The starting design is a 76-residue minibinder that rests two helices and a loop against a DUF4440 domain-containing protein from Chloroflexota. All structures and binding outcomes here are computed rather than measured.

Target sequence: MTHHPAIQEVIDLHTFFEAWLGGALPATDAAFARFMDATDPGFTLIGPDGATMHAAAVADWIRGAHATRPGFRLWTTDHQLCYADGVCALVTYLEWQMRDGVTTCRISTALFVAAPGAPNGFAWRHVHETWRTPG

Starting binder: MLTEEEKGAKKRERKFLKKQMEKTKKAIKKAKNADERQNAFAQFLFILHKWPGLDLDDELRELLQELEDAVEESNQ

Predicted complex (target, then binder):
């Protein structure tokens, strides 16, 4: 399987979120480091309702959400590398969520910056999401 | 109907949401202007809607209304 590292990071981090939210990982700093090690200190997120969140607020929220979603399914598809050079990468993808038989989908745009210490060599710098009808 | 695992998860979700609502309440009180108050509330709504499956019980709905009222009153 051959992906640009930023696309692989999208896939891998969503695998982490599924495990974290579902309770398959221990509620420890060591396990949570998978998120922290992939996240640029300047990371910002714009959600589908237009709210802006900074790295610290996002980390705090996700840390606190440990094991709140057993049986939750979370995966990504339709990854496209919209732009890349040696410094940054811009990826779009669909993020799918399913719980109790209900499926939802967001389309996301993610900006990555090269970060040799990150799990896949690229760190999340910015994400913008919108809701999309599952199809 | 609900398994013991499902009952435990709902308790964790409720506790998590109450903590997030308390943080939001504090952020609204600390906010310097209407835009900051509105953004604090919007961040909570994003957390609520980001990953589906949460049903607010009556207590949580009352807390949510309190947060919305606090934003509106502070903007008056």
């Amino acid at each position: 399987m051959t992906h640009h590292p930023a696309i692989q990071e999208v896939i891998d981090l969503h695998t982490f979120f599924e495990a974290w939210l579902g309770g398959a990982l221990p509620a420890t700093d060591a396990a949570f480091a998978r998120f922290m090690d992939a996240t640029d200190p300047g990371f910002t997120l714009i959600g589908p309702d237009g709210a802006t969140m900074h790295a610290a607020a996002v980390a705090d929220w996700i840390r606190g959400a440990h094991a709140t979603r057993p049986g939750f399914r979370l995966w990504t598809t339709d990854h496209q590398l919209c732009y890349a050079d040696g410094v940054c990468a811009l990826v779009t993808y669909l993020e799918w969520q399913m719980r109790d038989g209900v499926t939802t989908c967001r389309i996301s745009t993610a900006l990555f910056v090269a970060a040799p210490g990150a799990p896949n060599g690229f760190a999340w710098r910015h994400v913008h999401e919108t809701w999309r009808t599952p199809g | 109907m609900l398994t013991e695992e499902e009952k435990g998860a709902k308790k964790r979700e409720r506790k998590f949401l109450k903590k997030q609502m308390e943080k939001t309440k504090k952020a609204i009180k600390k906010a310097k202007n209407a835009d900051e108050r509105q953004n604090a509330f919007a961040q909570f709504l994003f957390i609520l809607h980001k990953w589906p499956g949460l049903d607010l019980d009556d207590e949580l709905r009352e807390l949510l209304q309190e947060l919305e009222d606090a934003v509106e009153e502070s903007n008056q």

On the binder's first helix, R12 hydrogen-bonds to the backbone of target A67, F16 lies against target W61, G64 and A65, and K23 forms a salt bridge with target D60. The second helix sets F46, I47 and K50 around target W61, and W51 in the following loop reaches into a hydrophobic pocket. Each variant is made from the best design so far, called the parent.

Does changing F to Y at position 46 and K to F at position 50 improve predicted binding? Yes, and this variant becomes the parent. Binder Y46 keeps the old ring's contacts. F50 gives up salt bridges to target E95 and E129, but adds packing on target F72 and removes a positive charge beside target R106. An aromatic ring may suit these surroundings better, though neither change is tested alone.

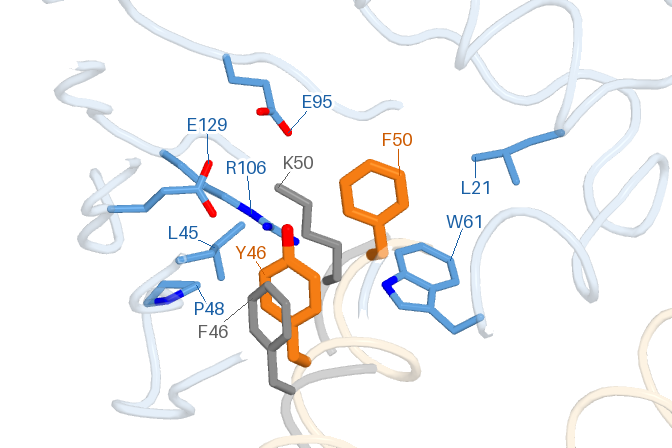
F to Y at position 46 and K to F at position 50, with old side chains gray, new ones orange and target residues, including W61 and R106, blue. Throughout, dashed lines are the polar contacts of just the one model drawn; the text goes by what most predictions agree on, which may be fewer bonds.

After Y to D at position 46 and H to Y at position 49, is the binder predicted to attach better? No, it attaches far less well. D46 loses packing on target L45, P48, M53 and W61 and puts a negative charge near target D49, while binder Y49 loses histidine's hydrogen bond to that aspartate. Lost packing and repulsion probably both matter.

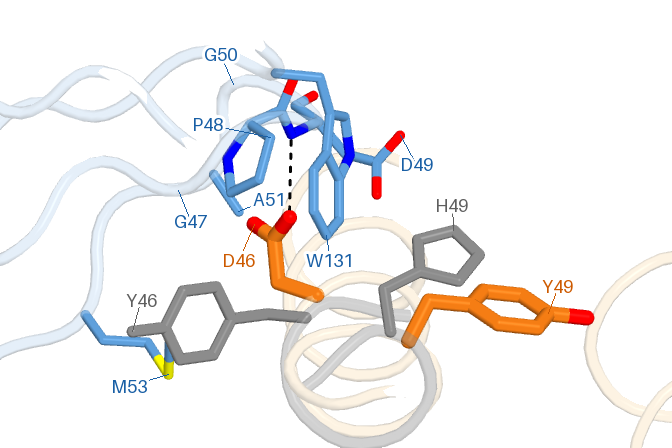
Y to D at position 46 and H to Y at position 49, with target P48, D49, M53 and W131.

How does the variant with A to Y at position 9 and G to D at position 53 fare against the parent? It is predicted to fare about equally, so the parent stays. Y9 touches target P70 as alanine does. D53 gains salt bridges to target R69 and R99 but sits near target D100, which may offset them.

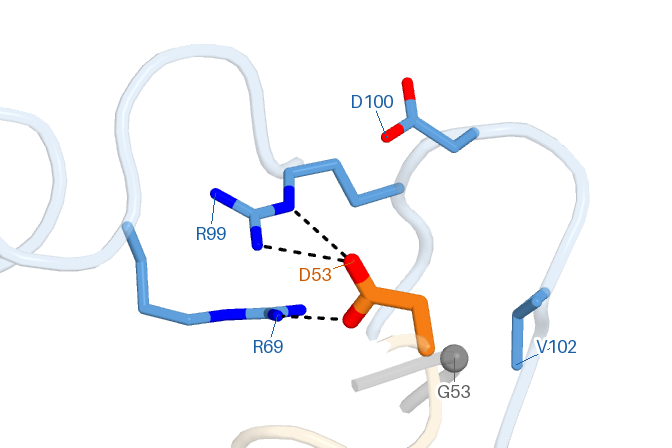
G to D at position 53, with target R69, R99 and D100.

Does changing I to N at position 47 and F to Y at position 50 make the binder stickier? No, it is modelled as much less sticky. N47 hydrogen-bonds to target W61 and Y50 adds contact with target L21, so the contacts alone do not explain the drop. Burying polar groups in a hydrophobic patch may be the cost.

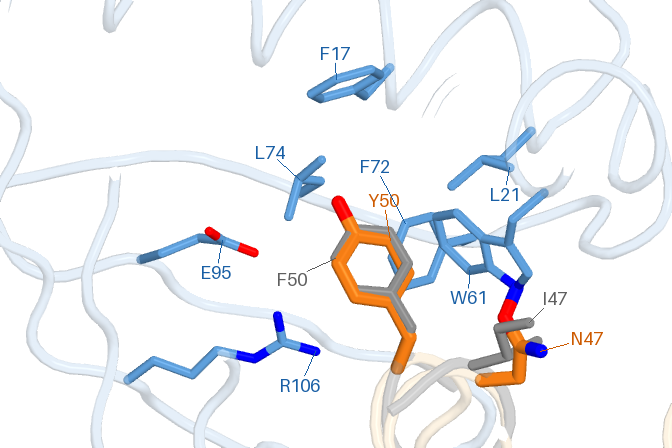
I to N at position 47 and F to Y at position 50, with target L21, W61 and F72.

What is the expected effect of I to L at position 47 and W to L at position 51? Binding is expected to diminish sharply. L47 still meets target W61 but loses a backbone hydrogen bond to target R69. L51 makes such a bond, yet no longer covers target T68. The site may prefer isoleucine's shape, a ring in the binder's loop, or both.

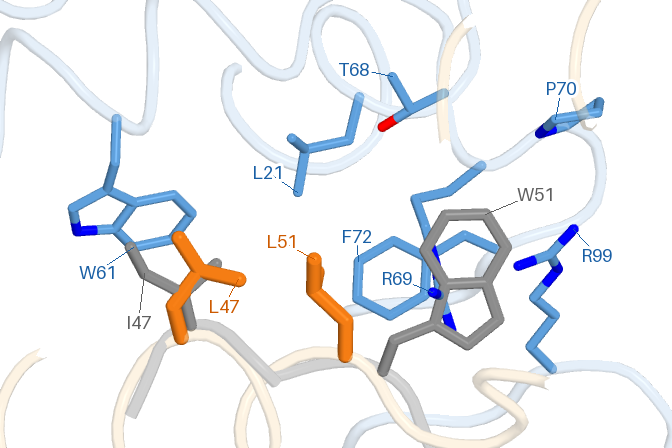
I to L at position 47 and W to L at position 51, with target W61, T68 and R69.

Does changing F to N at position 16 and N to F at position 39 render the binder more or less effective? It is predicted to be far less effective. In the parent, F16 covers target G64, A65 and T68, and N39 hydrogen-bonds to target T52. The variant cannot be placed reliably on the target, so its contacts are unknown.

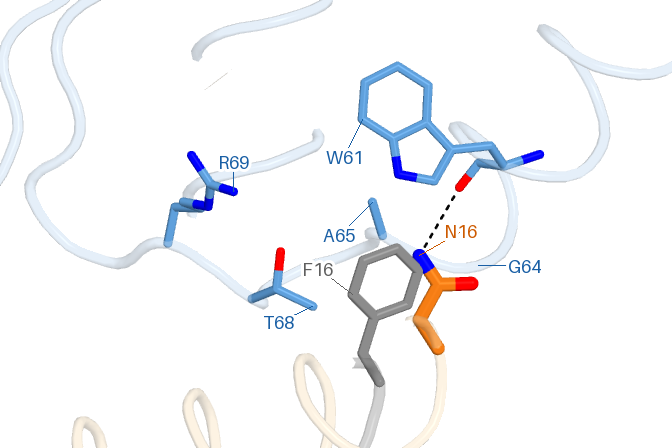
F to N at position 16, with target G64, A65 and T68.

Does changing F to L at position 16 and K to E at position 23 improve predicted binding? No, it makes it much worse. L16 keeps target G64 and A65 but loses target T68, and E23 cannot form lysine's salt bridge with target D60. Either loss could loosen the first helix.

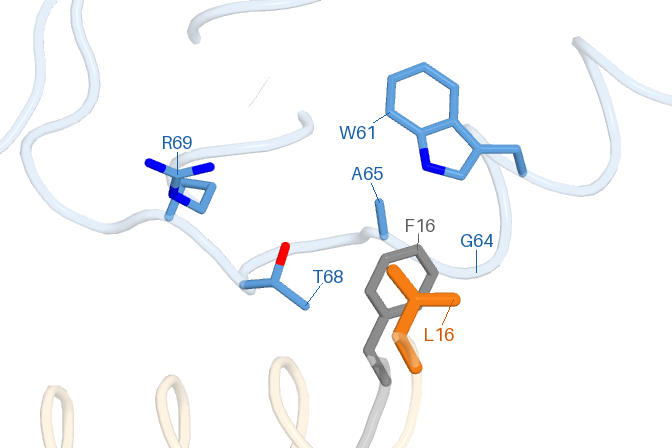
F to L at position 16, with target G64, A65 and T68.

After K to E at position 23 and F to E at position 50, is the binder predicted to attach better? No, it attaches far less well. The bridge to target D60 is lost again. E50 pairs with target R69 and R106 but leaves target F72, and those charge pairs may not repay the cost of burying a carboxylate.

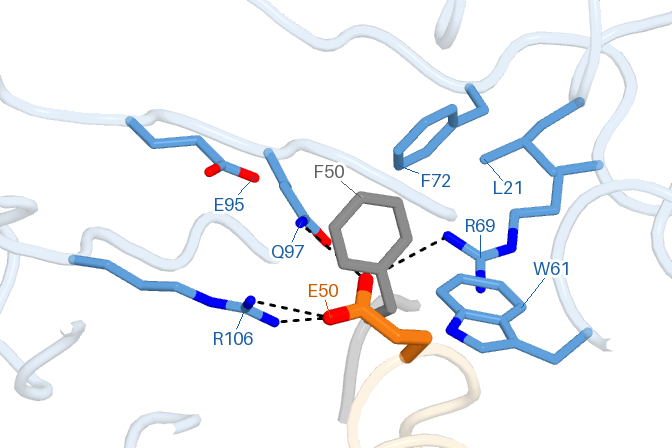
F to E at position 50, with target R69, F72 and R106.

How does the variant with R to S at position 12 and E to Q at position 13 fare? It is predicted to fare worse than the parent. R12's hydrogen bond to target A67 and E13's salt bridge to target R99 both disappear. Their replacements only graze the target, suggesting that reach and charge are useful here.

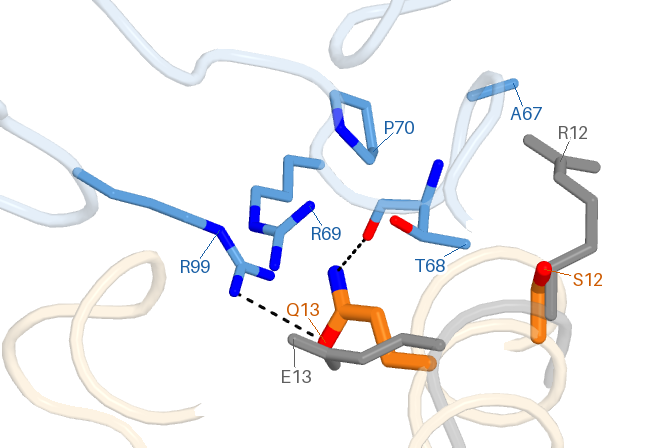
R to S at position 12 and E to Q at position 13, with target A67, T68 and R99.

Does changing A to R at position 9 and Q to I at position 43 make the binder stickier? No, it is computed to be less sticky. R9 pairs with target D100 but approaches the like charge of target R99, and binder R12 loses its bond to target A67. I43 stays on target M53 without glutamine's hydrogen bond to target T52. These possible costs cannot be separated.

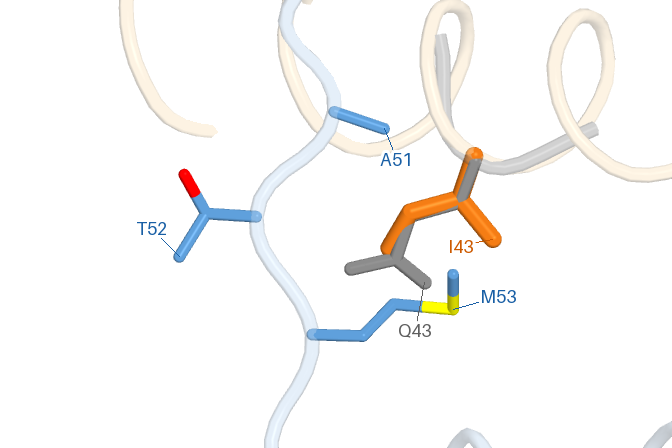
Q to I at position 43, with target T52 and M53.

What is the expected effect of Q to N at position 43 and I to L at position 47? Binding is expected to diminish greatly. Packing on target M53 and W61 persists, but these positions lose their hydrogen bonds to target T52 and R69. Both variants with L47 fall far behind, which casts suspicion on it without isolating it.

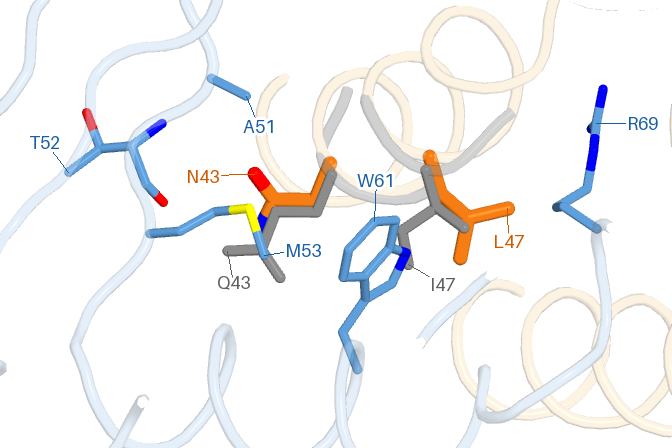
Q to N at position 43 and I to L at position 47, with target T52, M53 and W61.

Does changing R to D at position 12 and F to L at position 16 render the binder more or less effective? It is modelled as much less effective. D12 loses the bond to target A67, and L16 touches only target A65. The first helix apparently loses much of its hold on this stretch.

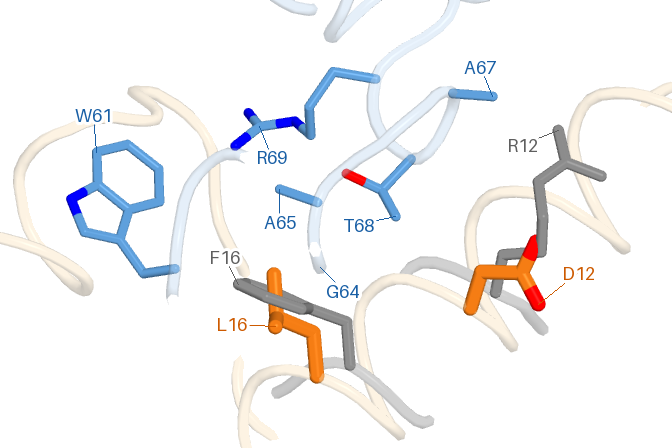
R to D at position 12 and F to L at position 16, with target G64, A65 and A67.

Does changing Q to V at position 43 and H to Q at position 49 improve predicted binding? Yes, and both changes carry forward. V43 rests on target M53 without bonding to target T52, so that bond appears dispensable. Q49 keeps histidine's contacts with target D49 and W131. The gain may be indirect, as binder Y46 now hydrogen-bonds to target E129 and F50 meets target Q97.

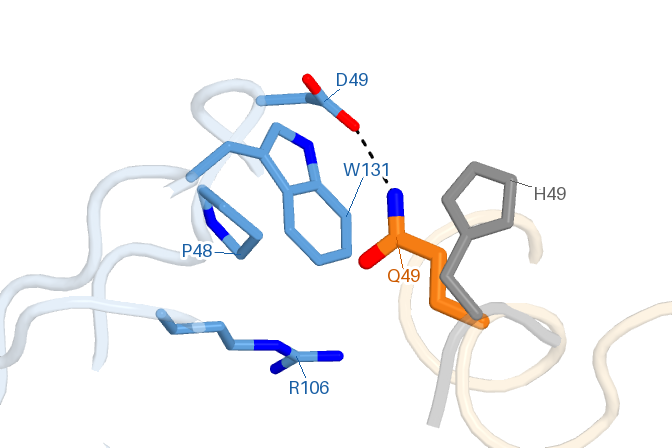
H to Q at position 49, with target D49, R106 and W131.

After F to M at position 16 and P to T at position 52, is the binder predicted to attach better? No, it attaches far less well than the new parent. M16 lacks the ring's contact with target W61, which binder W51 also loses. Position 52 makes little contact either way, though proline's rigidity may support the loop.

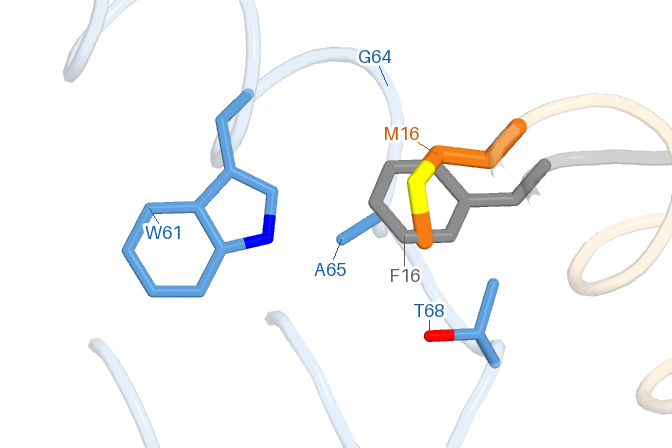
F to M at position 16, with target W61, G64 and A65.

How does the variant with V to A at position 43 and F to R at position 50 fare? It is predicted to fare worse. A43 still touches target M53. R50 forms salt bridges with target E95 and E129, but leaves target F72 and Q97 and brings positive charge near target R106. As with lysine, the charge pairs seem worth less than aromatic packing.

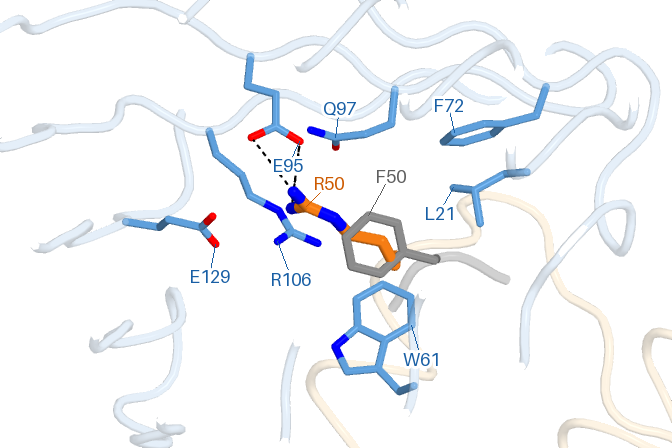
F to R at position 50, with target E95, R106 and E129.

Does changing R to F at position 12 and N to T at position 39 make the binder stickier? No, it is modelled as far less sticky. The parent's side chains hydrogen-bond to the target backbone at A67 and T52. Losing these anchors is a plausible cause, but the variant has no dependable bound structure to confirm it.

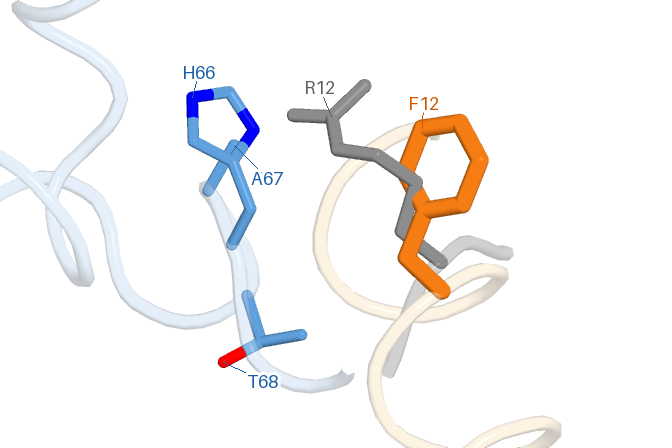
R to F at position 12, with target H66, A67 and T68.

What is the expected effect of R to A at position 37 and W to F at position 51? The pair is expected to enhance binding, and both changes are kept. Position 37 makes no lasting target contact before or after. F51 keeps target T68 and R69 while leaving target W61 and A65, and binder Q49 gains a hydrogen bond to target R106. The smaller ring may fit more easily, but the contacts do not clearly explain the gain.

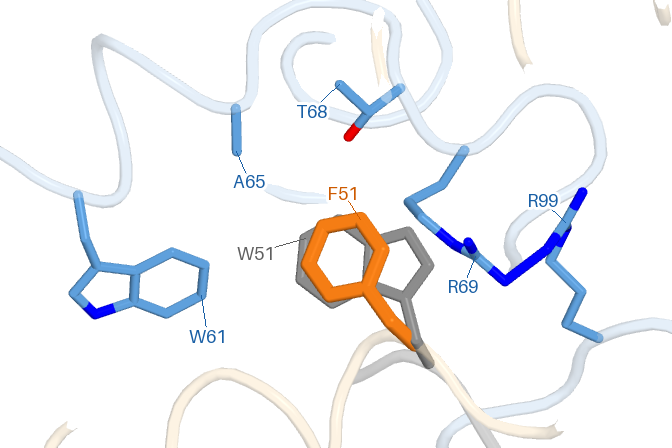
W to F at position 51, with target W61, T68 and R69.

This last variant is the best overall and is predicted to bind far better than the starting design, with a confidently modelled interface. It carries A37, V43, Y46, Q49, F50 and F51.

Final binder: MLTEEEKGAKKRERKFLKKQMEKTKKAIKKAKNADEAQNAFAVFLYILQFFPGLDLDDELRELLQELEDAVEESNQ

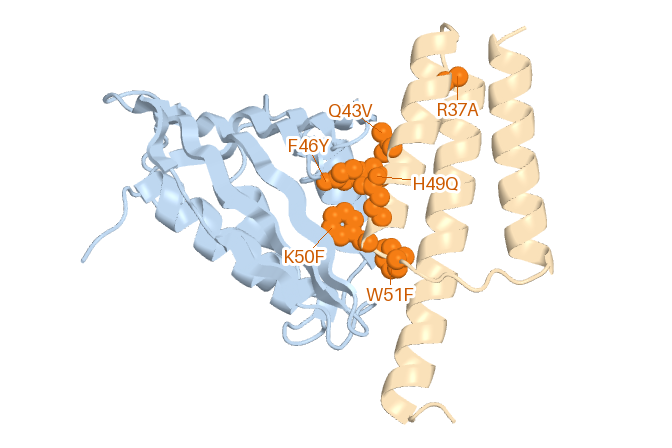
The final complex, with the target pale blue, the binder pale orange and side chains that differ from the start as orange spheres.

The predictions favor a hydrophobic center around target W61, made of phenylalanines at binder positions 16 and 50 and isoleucine at 47. Beside it, they favor tyrosine at 46 to pack on target L45, P48 and M53 and bond to target R106 and E129, a compact valine at 43, and a ring at 51 against target T68 and R69. Around the edge, they favor polar anchors: binder R12 and N39 for the target backbone, K23 for target D60, and Q49 for target D49 and R106.

Because the changes come in pairs, each preference is an inference. With that caution, the predictions argue against charge at binder positions 46 or 50, removing the ring at 16 or 51, replacing isoleucine at 47 even with leucine, and giving up the anchors at 12, 23 and 39.